# Editing a minibinder against a phage-related protein

The target is a phage-related protein from Bacteria candidate phyla, possibly a single domain of it.

Target sequence: MKVIYYFTRSGRKPVFEFIEEQGEKEQAKIYRNISMLREQGYMLHRPHAAKITEKIYELRVEAVQDNFRILYYFNFGERVVLLHAFKKKTQKLNRSDIETAENRMKDFIERIEKGEVII

Starting binder: FEEVLKDPFHRHFYELMMRVARKYPEAARRAAEAYRQAVAAGKTDEEVLEAMMEAFFDFMEELERRENQ

The predicted pose of the binder on its target:
Amino acid sequence: MKVIYYFTRSGRKPVFEFIEEQGEKEQAKIYRNISMLREQGYMLHRPHAAKITEKIYELRVEAVQDNFRILYYFNFGERVVLLHAFKKKTQKLNRSDIETAENRMKDFIERIEKGEVII
Amino acid sequence: FEEVLKDPFHRHFYELMMRVARKYPEAARRAAEAYRQAVAAGKTDEEVLEAMMEAFFDFMEELERRENQ
Repeated sequence: MKVIYYFTRSGRKPVFEFIEEQGEKEQAKIYRNISMLREQGYMLHRPHAAKITEKIYELRVEAVQDNFRILYYFNFGERVVLLHAFKKKTQKLNRSDIETAENRMKDFIERIEKGEVII
Repeated sequence: FEEVLKDPFHRHFYELMMRVARKYPEAARRAAEAYRQAVAAGKTDEEVLEAMMEAFFDFMEELERRENQ
């Protein structure tokens, strides 16, 4: 599969920016898990990935001090789009993270259908 | 090899790998060995990058284990 960063209408890549904020050891673990996702696609399952909604999946990255999550969806043409990344700091699921990913997915799909984004 | 790095995901990973290689001579050496072996095996540029990625991930796991002992 091809890994795509979601980018905003202004060209910002939130997932890339989040990764760049992390230490180098954490970045390496994040990229390792993204590489597994790139290789396995929708065959990637627990403990590394889980389905969150009908279309949104969660990539799980465990590092020494932090647990990271990357929300993603599968796009037409064997693409996986990374939507939203965050540190999981509480036992409670954050609805706001899921809503962010859903809004970004809706935005990207619309722009792709209009020909404004080509992936 | 330049065509593979036009992909933003590949380029961003490569930049991380290079930053680590500047700090750790062993990382640089293992990346170079993975490159040479993959090229000698006739692998595509993408496969060469994948081999370097695996060497890098293995190094980073070993580094973490050494520092956590």

All structures and outcomes here come from computational prediction rather than measurement, so real binding may differ.

## 1. H12M and E50T

Predicted affinity after H12M and E50T stands below that of the parent, the best design so far. In the binder's second helix, H12 hydrogen bonds to target Y5 and rests against Y5 and F16. Methionine adds contact with target I19 and Y31 but gives up the hydrogen bond. In the fourth helix, E50 forms a salt bridge with target R38, whereas threonine only grazes target E39. Either edit could be responsible, and neither is kept.

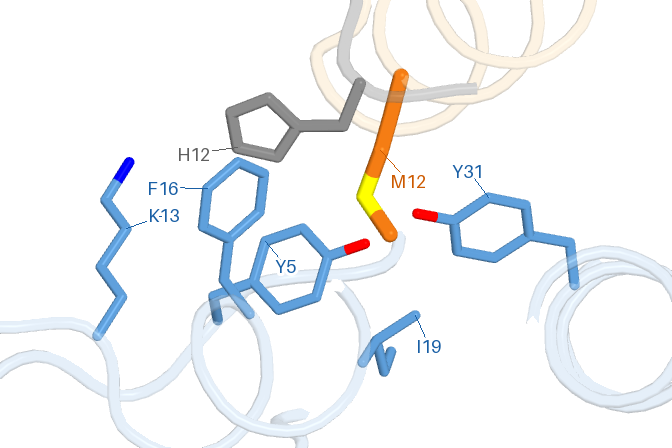
H12M near target Y5, K13, F16, I19 and Y31, with the old side chain gray, the new one orange and target residues blue. Only one of the repeated predictions is pictured each time, with dashes for its possible hydrogen bonds; a bond that most other predictions lack is treated as absent in the text.

## 2. L16K

The L16K variant is predicted to bind far more weakly than the parent. Binder L16, in the second helix, nestles against target E24, Q27 and Y31. Lysine gains a salt bridge to target E20, but both it and binder V20 lose touch with target E24. The new ion pair probably cannot repay the cost of putting a charge where leucine fits snugly.

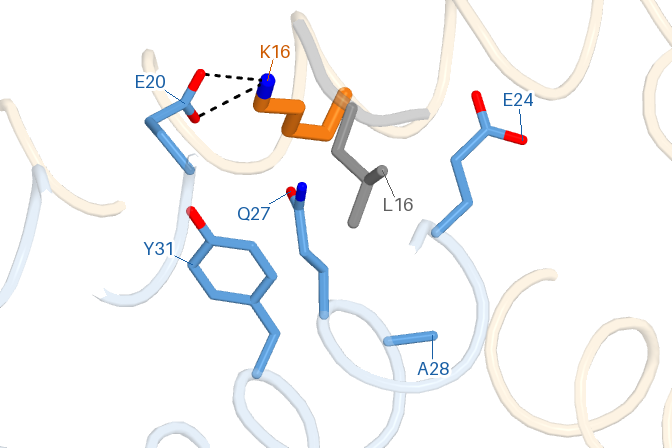
L16K with target E20, E24, Q27, A28 and Y31.

## 3. H12W

With H12W in the binder, computed binding worsens sharply. Tryptophan touches target F16, Q27 and Y31 but loses both the hydrogen bond and the packing that histidine has with target Y5. Binder L16 also comes away from target Y31. The double ring may be too bulky to sit beside Y5 without disturbing its neighbors.

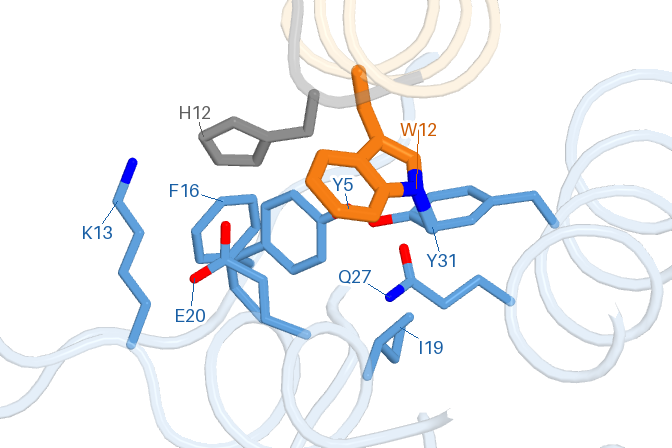
H12W with target Y5, K13, F16, I19, E20, Q27 and Y31.

## 4. L16R

Variant L16R behaves as a badly compromised binder in the prediction. Arginine pairs with target E20 and keeps Y31, but drops leucine's contacts with E24 and Q27. Meanwhile, binder R19 loses its own salt bridge to target E20 and its hydrogen bond to Q27, so the new charge merely replaces an existing partner. Together with L16K, this suggests that position 16 suits a hydrophobic side chain better than a long cation.

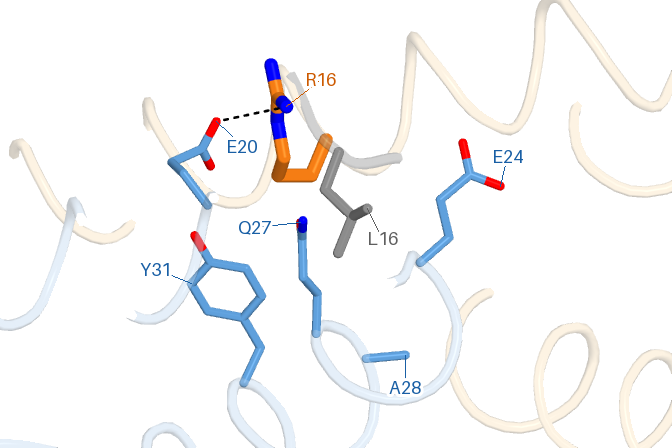
L16R with target E20, E24, Q27, A28 and Y31.

## 5. F1M and E67D

After F1M and E67D, predicted affinity stands above the parent's. Binder position 1 lies in a loop and makes no steady target contact as either residue. At position 67, in the fourth helix, aspartate keeps glutamate's salt bridge to target K25. A shorter acid might hold that pairing with less floppiness, but the contacts show no clear cause, and neither edit can take sole credit. Both go into the new parent.

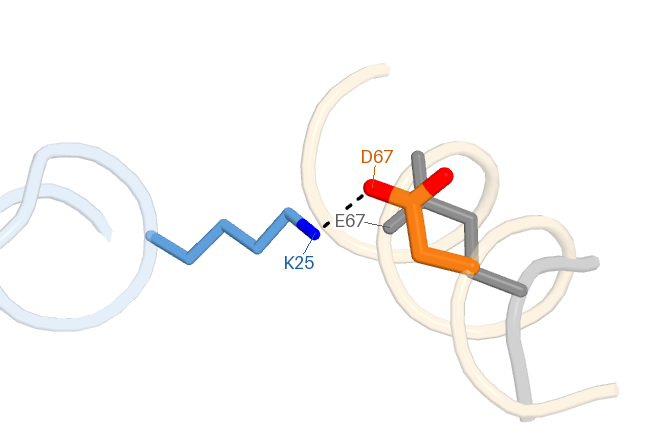
E67D beside target K25.

## 6. H10F

Next is H10F, whose modelled binding is stronger than the parent's. Binder H10, in the second helix, hardly reaches target R38, while phenylalanine settles against it. Arginine's flat guanidinium group and aliphatic stem both make good surfaces for an aromatic ring, which plausibly explains the gain. F10 is carried forward.

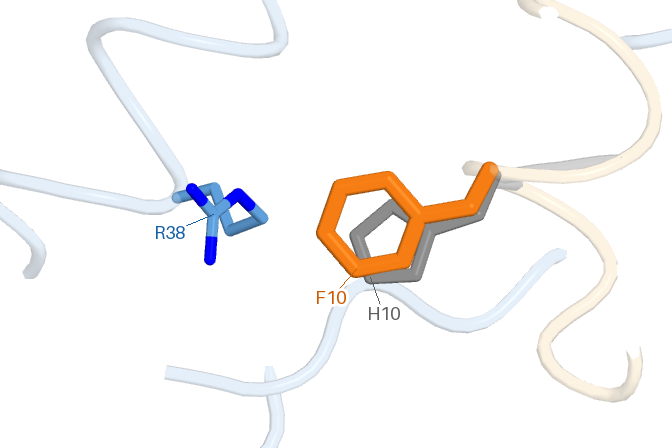
H10F beside target R38.

## 7. F13R

The predicted verdict on F13R is improved binding. Binder F13, in the second helix, lies against target Y31. Arginine preserves that contact and adds a hydrogen bond to target S35. Nearby, binder H12 switches its hydrogen bond from target Y5 to K13 and picks up Y31, while binder L16 gains target A28. Binder F9 loses target Y31, and binder E50 loses its bridge to R38.

Arginine may suit this spot because it can lie along a ring and still offer a polar tip, though the surrounding shifts could contribute. R13 joins the parent.

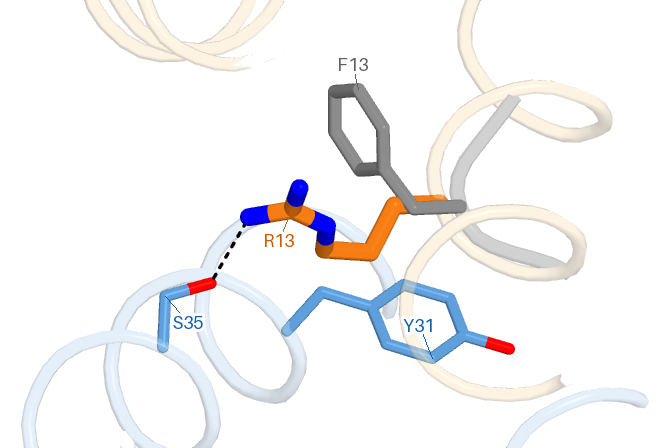
F13R with target Y31 and S35.

## 8. D67Y

In the model, D67Y acts as a poorer binder than the parent. Aspartate's salt bridge with target K25 disappears, and tyrosine only brushes that lysine. The likely reading is that this end of the helix benefits from a negative charge, and the ring finds little surface to make up for it.

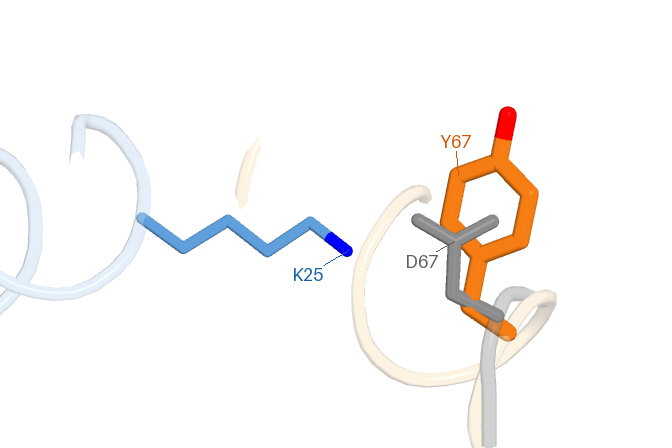
D67Y beside target K25.

## 9. R13H

Expected affinity after R13H falls far below the parent's. Like arginine, histidine contacts target Y31 and hydrogen bonds to S35, and it even adds a hydrogen bond to the Y31 backbone. Binder H12 loses its bond to target K13, but binder E50 regains its bridge to R38. These contacts do not explain so large a drop. Arginine's reach or charge may matter, but that is conjecture.

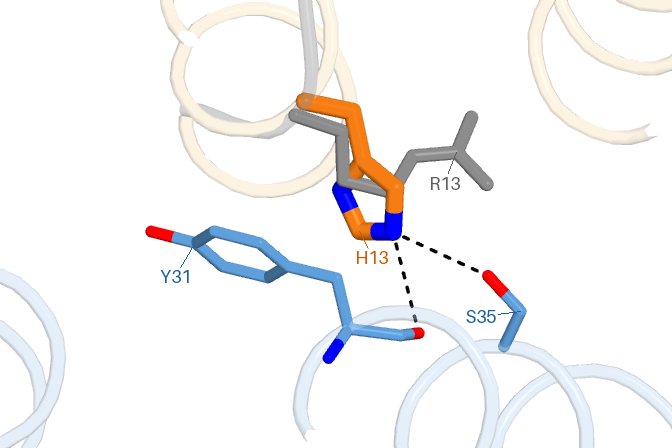
R13H with target Y31 and S35.

## 10. L63I and D67A

For the variant carrying L63I and D67A, computed binding is much weaker than the parent's. Both positions face target K25 from the binder's fourth helix. Isoleucine keeps leucine's contact there, but alanine cannot form the salt bridge and scarcely reaches the lysine. Losing the acid fits the D67Y result. However, β-branched isoleucine is also less comfortable in a helix than leucine, so the blame may be shared.

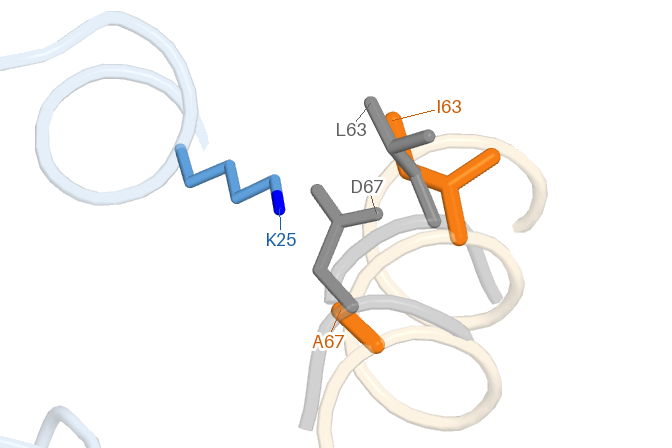
L63I and D67A beside target K25.

## 11. P8E

With P8E, predicted binding holds steady. Binder P8, early in the second helix, touches target Y5. Glutamate does too, and adds a salt bridge to target K13. The like-charge approach of binder R11 to that lysine disappears, while binder H12 moves its hydrogen bond from target K13 back to Y5. The tidier electrostatics bring no clear gain, perhaps because water competes for the new ion pair. The parent keeps P8.

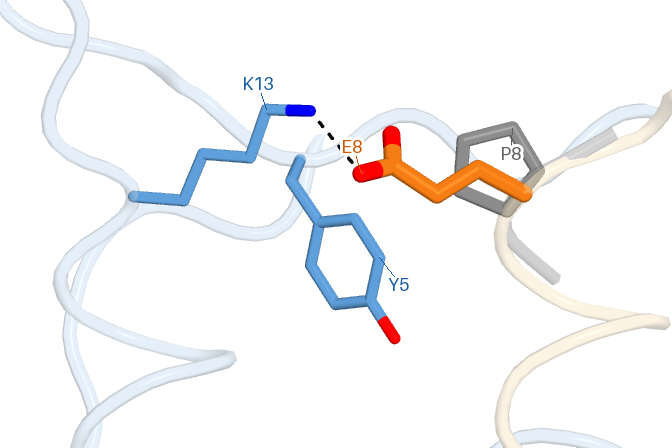
P8E with target Y5 and K13.

## 12. N68Q

Variant N68Q is modelled as a binder equivalent to the parent. Near the binder's C-terminus, asparagine just skims V64 in a target loop, and the longer glutamine makes fuller contact. This peripheral touch seems to be worth little, and N68 stays.

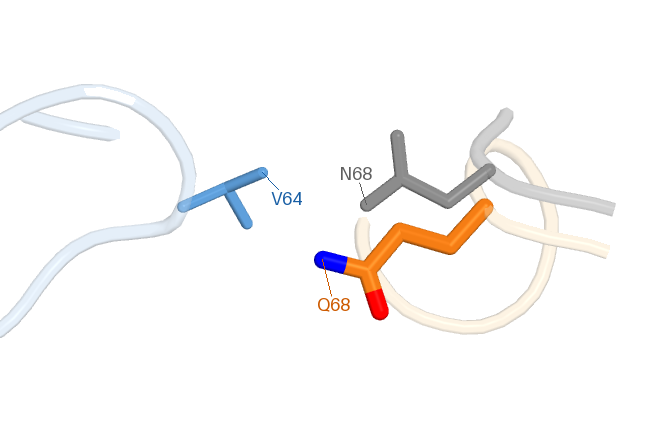
N68Q beside target V64.

## 13. F57I

F57I leaves predicted affinity far below that of the parent. Binder F57, in the fourth helix, covers target A28, Y31 and R32. Isoleucine loses Y31 and makes only glancing contact with the others, and binder E54 loses its salt bridge to target R32. Hydrophobicity alone appears insufficient here, as the patch probably needs the reach and flat face of the ring.

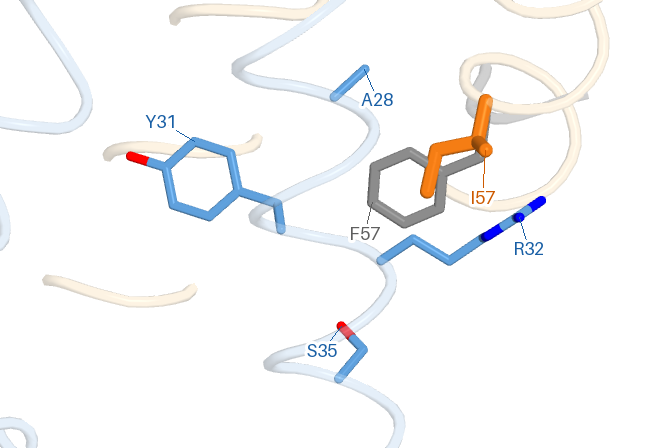
F57I with target A28, Y31, R32 and S35.

## 14. F57E

Binding of the F57E variant is also predicted to be much weaker than the parent's. Glutamate touches target R32 without forming a salt bridge and abandons A28 and Y31. Binder R13 loses its hydrogen bond to target S35, and the bridge from binder E54 to R32 goes again. As with isoleucine, the simplest inference is that the ring's packing is missed, and an opposite charge next to R32 is no substitute.

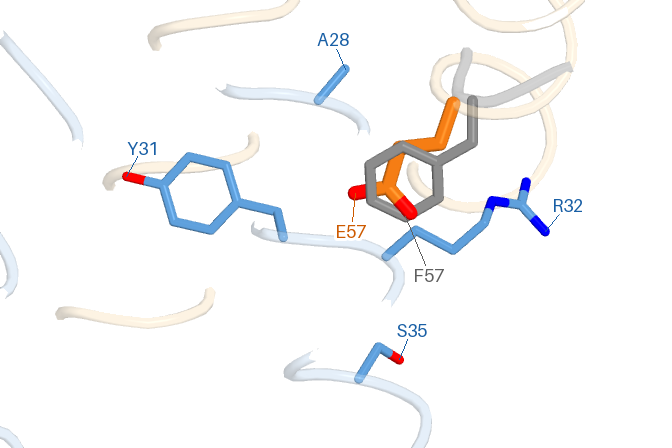
F57E with target A28, Y31, R32 and S35.

## 15. R19Y and E64W

With R19Y and E64W together, computed binding worsens severely. In the parent, binder R19 pairs with target E20 and hydrogen bonds to Q27, while binder E64 pairs with target K29 and touches K25 and V64. The variant yields no reliable bound structure, so its contacts cannot be read. Replacing charged residues on both binding helices with bulky aromatics could cost salt bridges and cause crowding, but the edits cannot be judged separately.

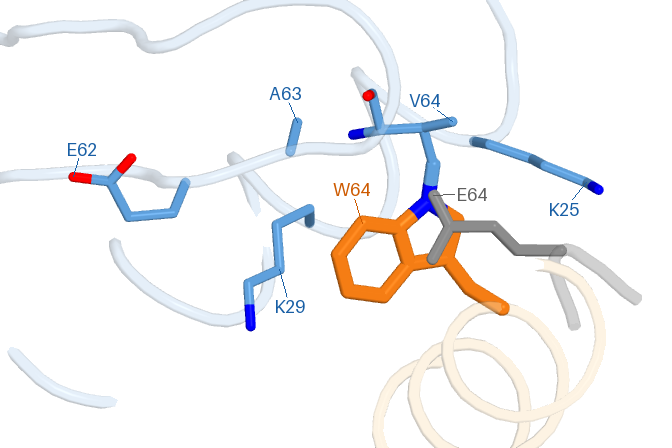
E64W with target K25, K29, E62, A63 and V64.

## 16. H12F and N68E

The H12F and N68E variant comes out as a predicted equal of the parent. Phenylalanine keeps histidine's contacts with target Y5, F16 and Y31, and rests against K13 instead of hydrogen bonding to it. Glutamate at binder position 68 reaches target V64, much as glutamine does. Unless the edits offset each other, position 12 seems to tolerate a single ring without a hydrogen bond. Neither edit is kept.

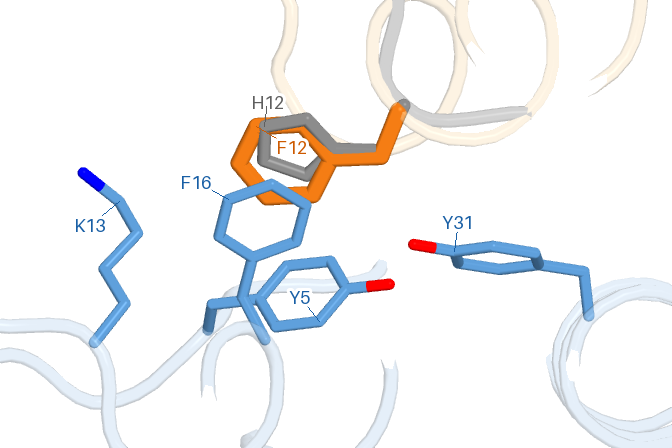
H12F with target Y5, K13, F16 and Y31.

## 17. K23Q

Modelled affinity after K23Q stands level with the parent's. Binder K23, in the second helix, forms a salt bridge with target E24, and glutamine replaces it with a hydrogen bond. A neutral polar partner apparently serves about as well, and the parent keeps K23.

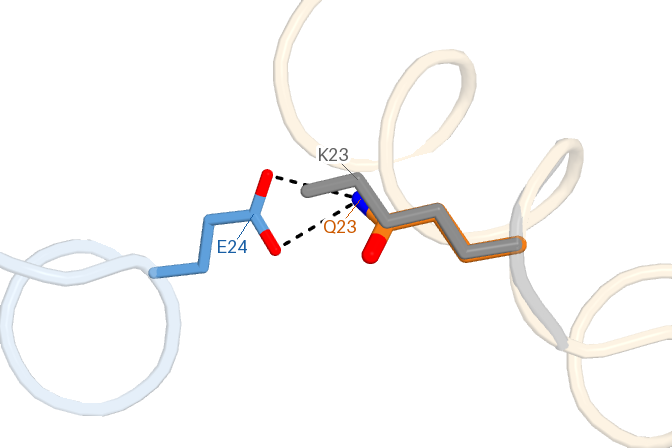
K23Q beside target E24.

## The best design and what this target wants

The best design is variant 7, which carries F1M, H10F, F13R and E67D. It has a confidently modelled interface and is predicted to bind far better than the starting binder.

Final sequence: MEEVLKDPFFRHRYELMMRVARKYPEAARRAAEAYRQAVAAGKTDEEVLEAMMEAFFDFMEELERRDNQ

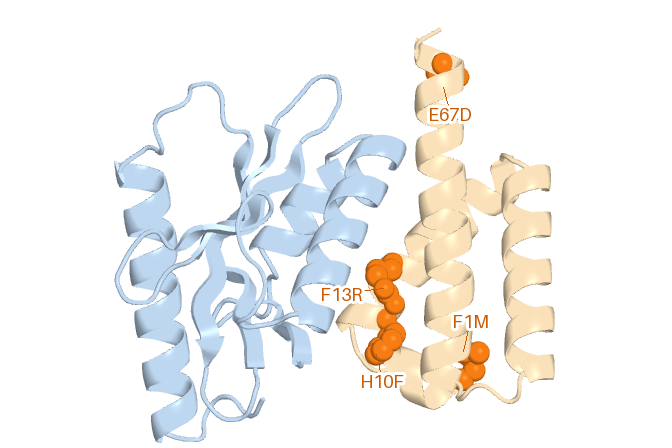
The final complex, with the target pale blue, the binder pale orange and the side chains that differ from the start as orange spheres.

The predictions favor close packing along the target helix that bears A28, Y31 and R32, with leucine at binder position 16 and phenylalanine at 57. They also favor an aromatic at binder position 10 against target R38, and arginine at 13, where it reaches target Y31 and S35. Binder position 12, beside target Y5 and F16, appears to suit a single ring.

Around that core, the favored design matches the target's charges. An acid at binder position 67 meets target K25. Binder R19 and E64 pair with target E20 and K29 and look worth keeping, though they are only tested together. The acids at binder positions 54, 58 and 61 pair with target R32, but their individual value is untested. Binder positions 8, 23 and 68 look more forgiving.

The predictions argue against a cation at binder position 16, tryptophan at 12, histidine at 13, removing the ring at 57 and dropping the acid at 67. An added salt bridge or hydrogen bond does not by itself raise predicted affinity here, particularly when it costs existing packing.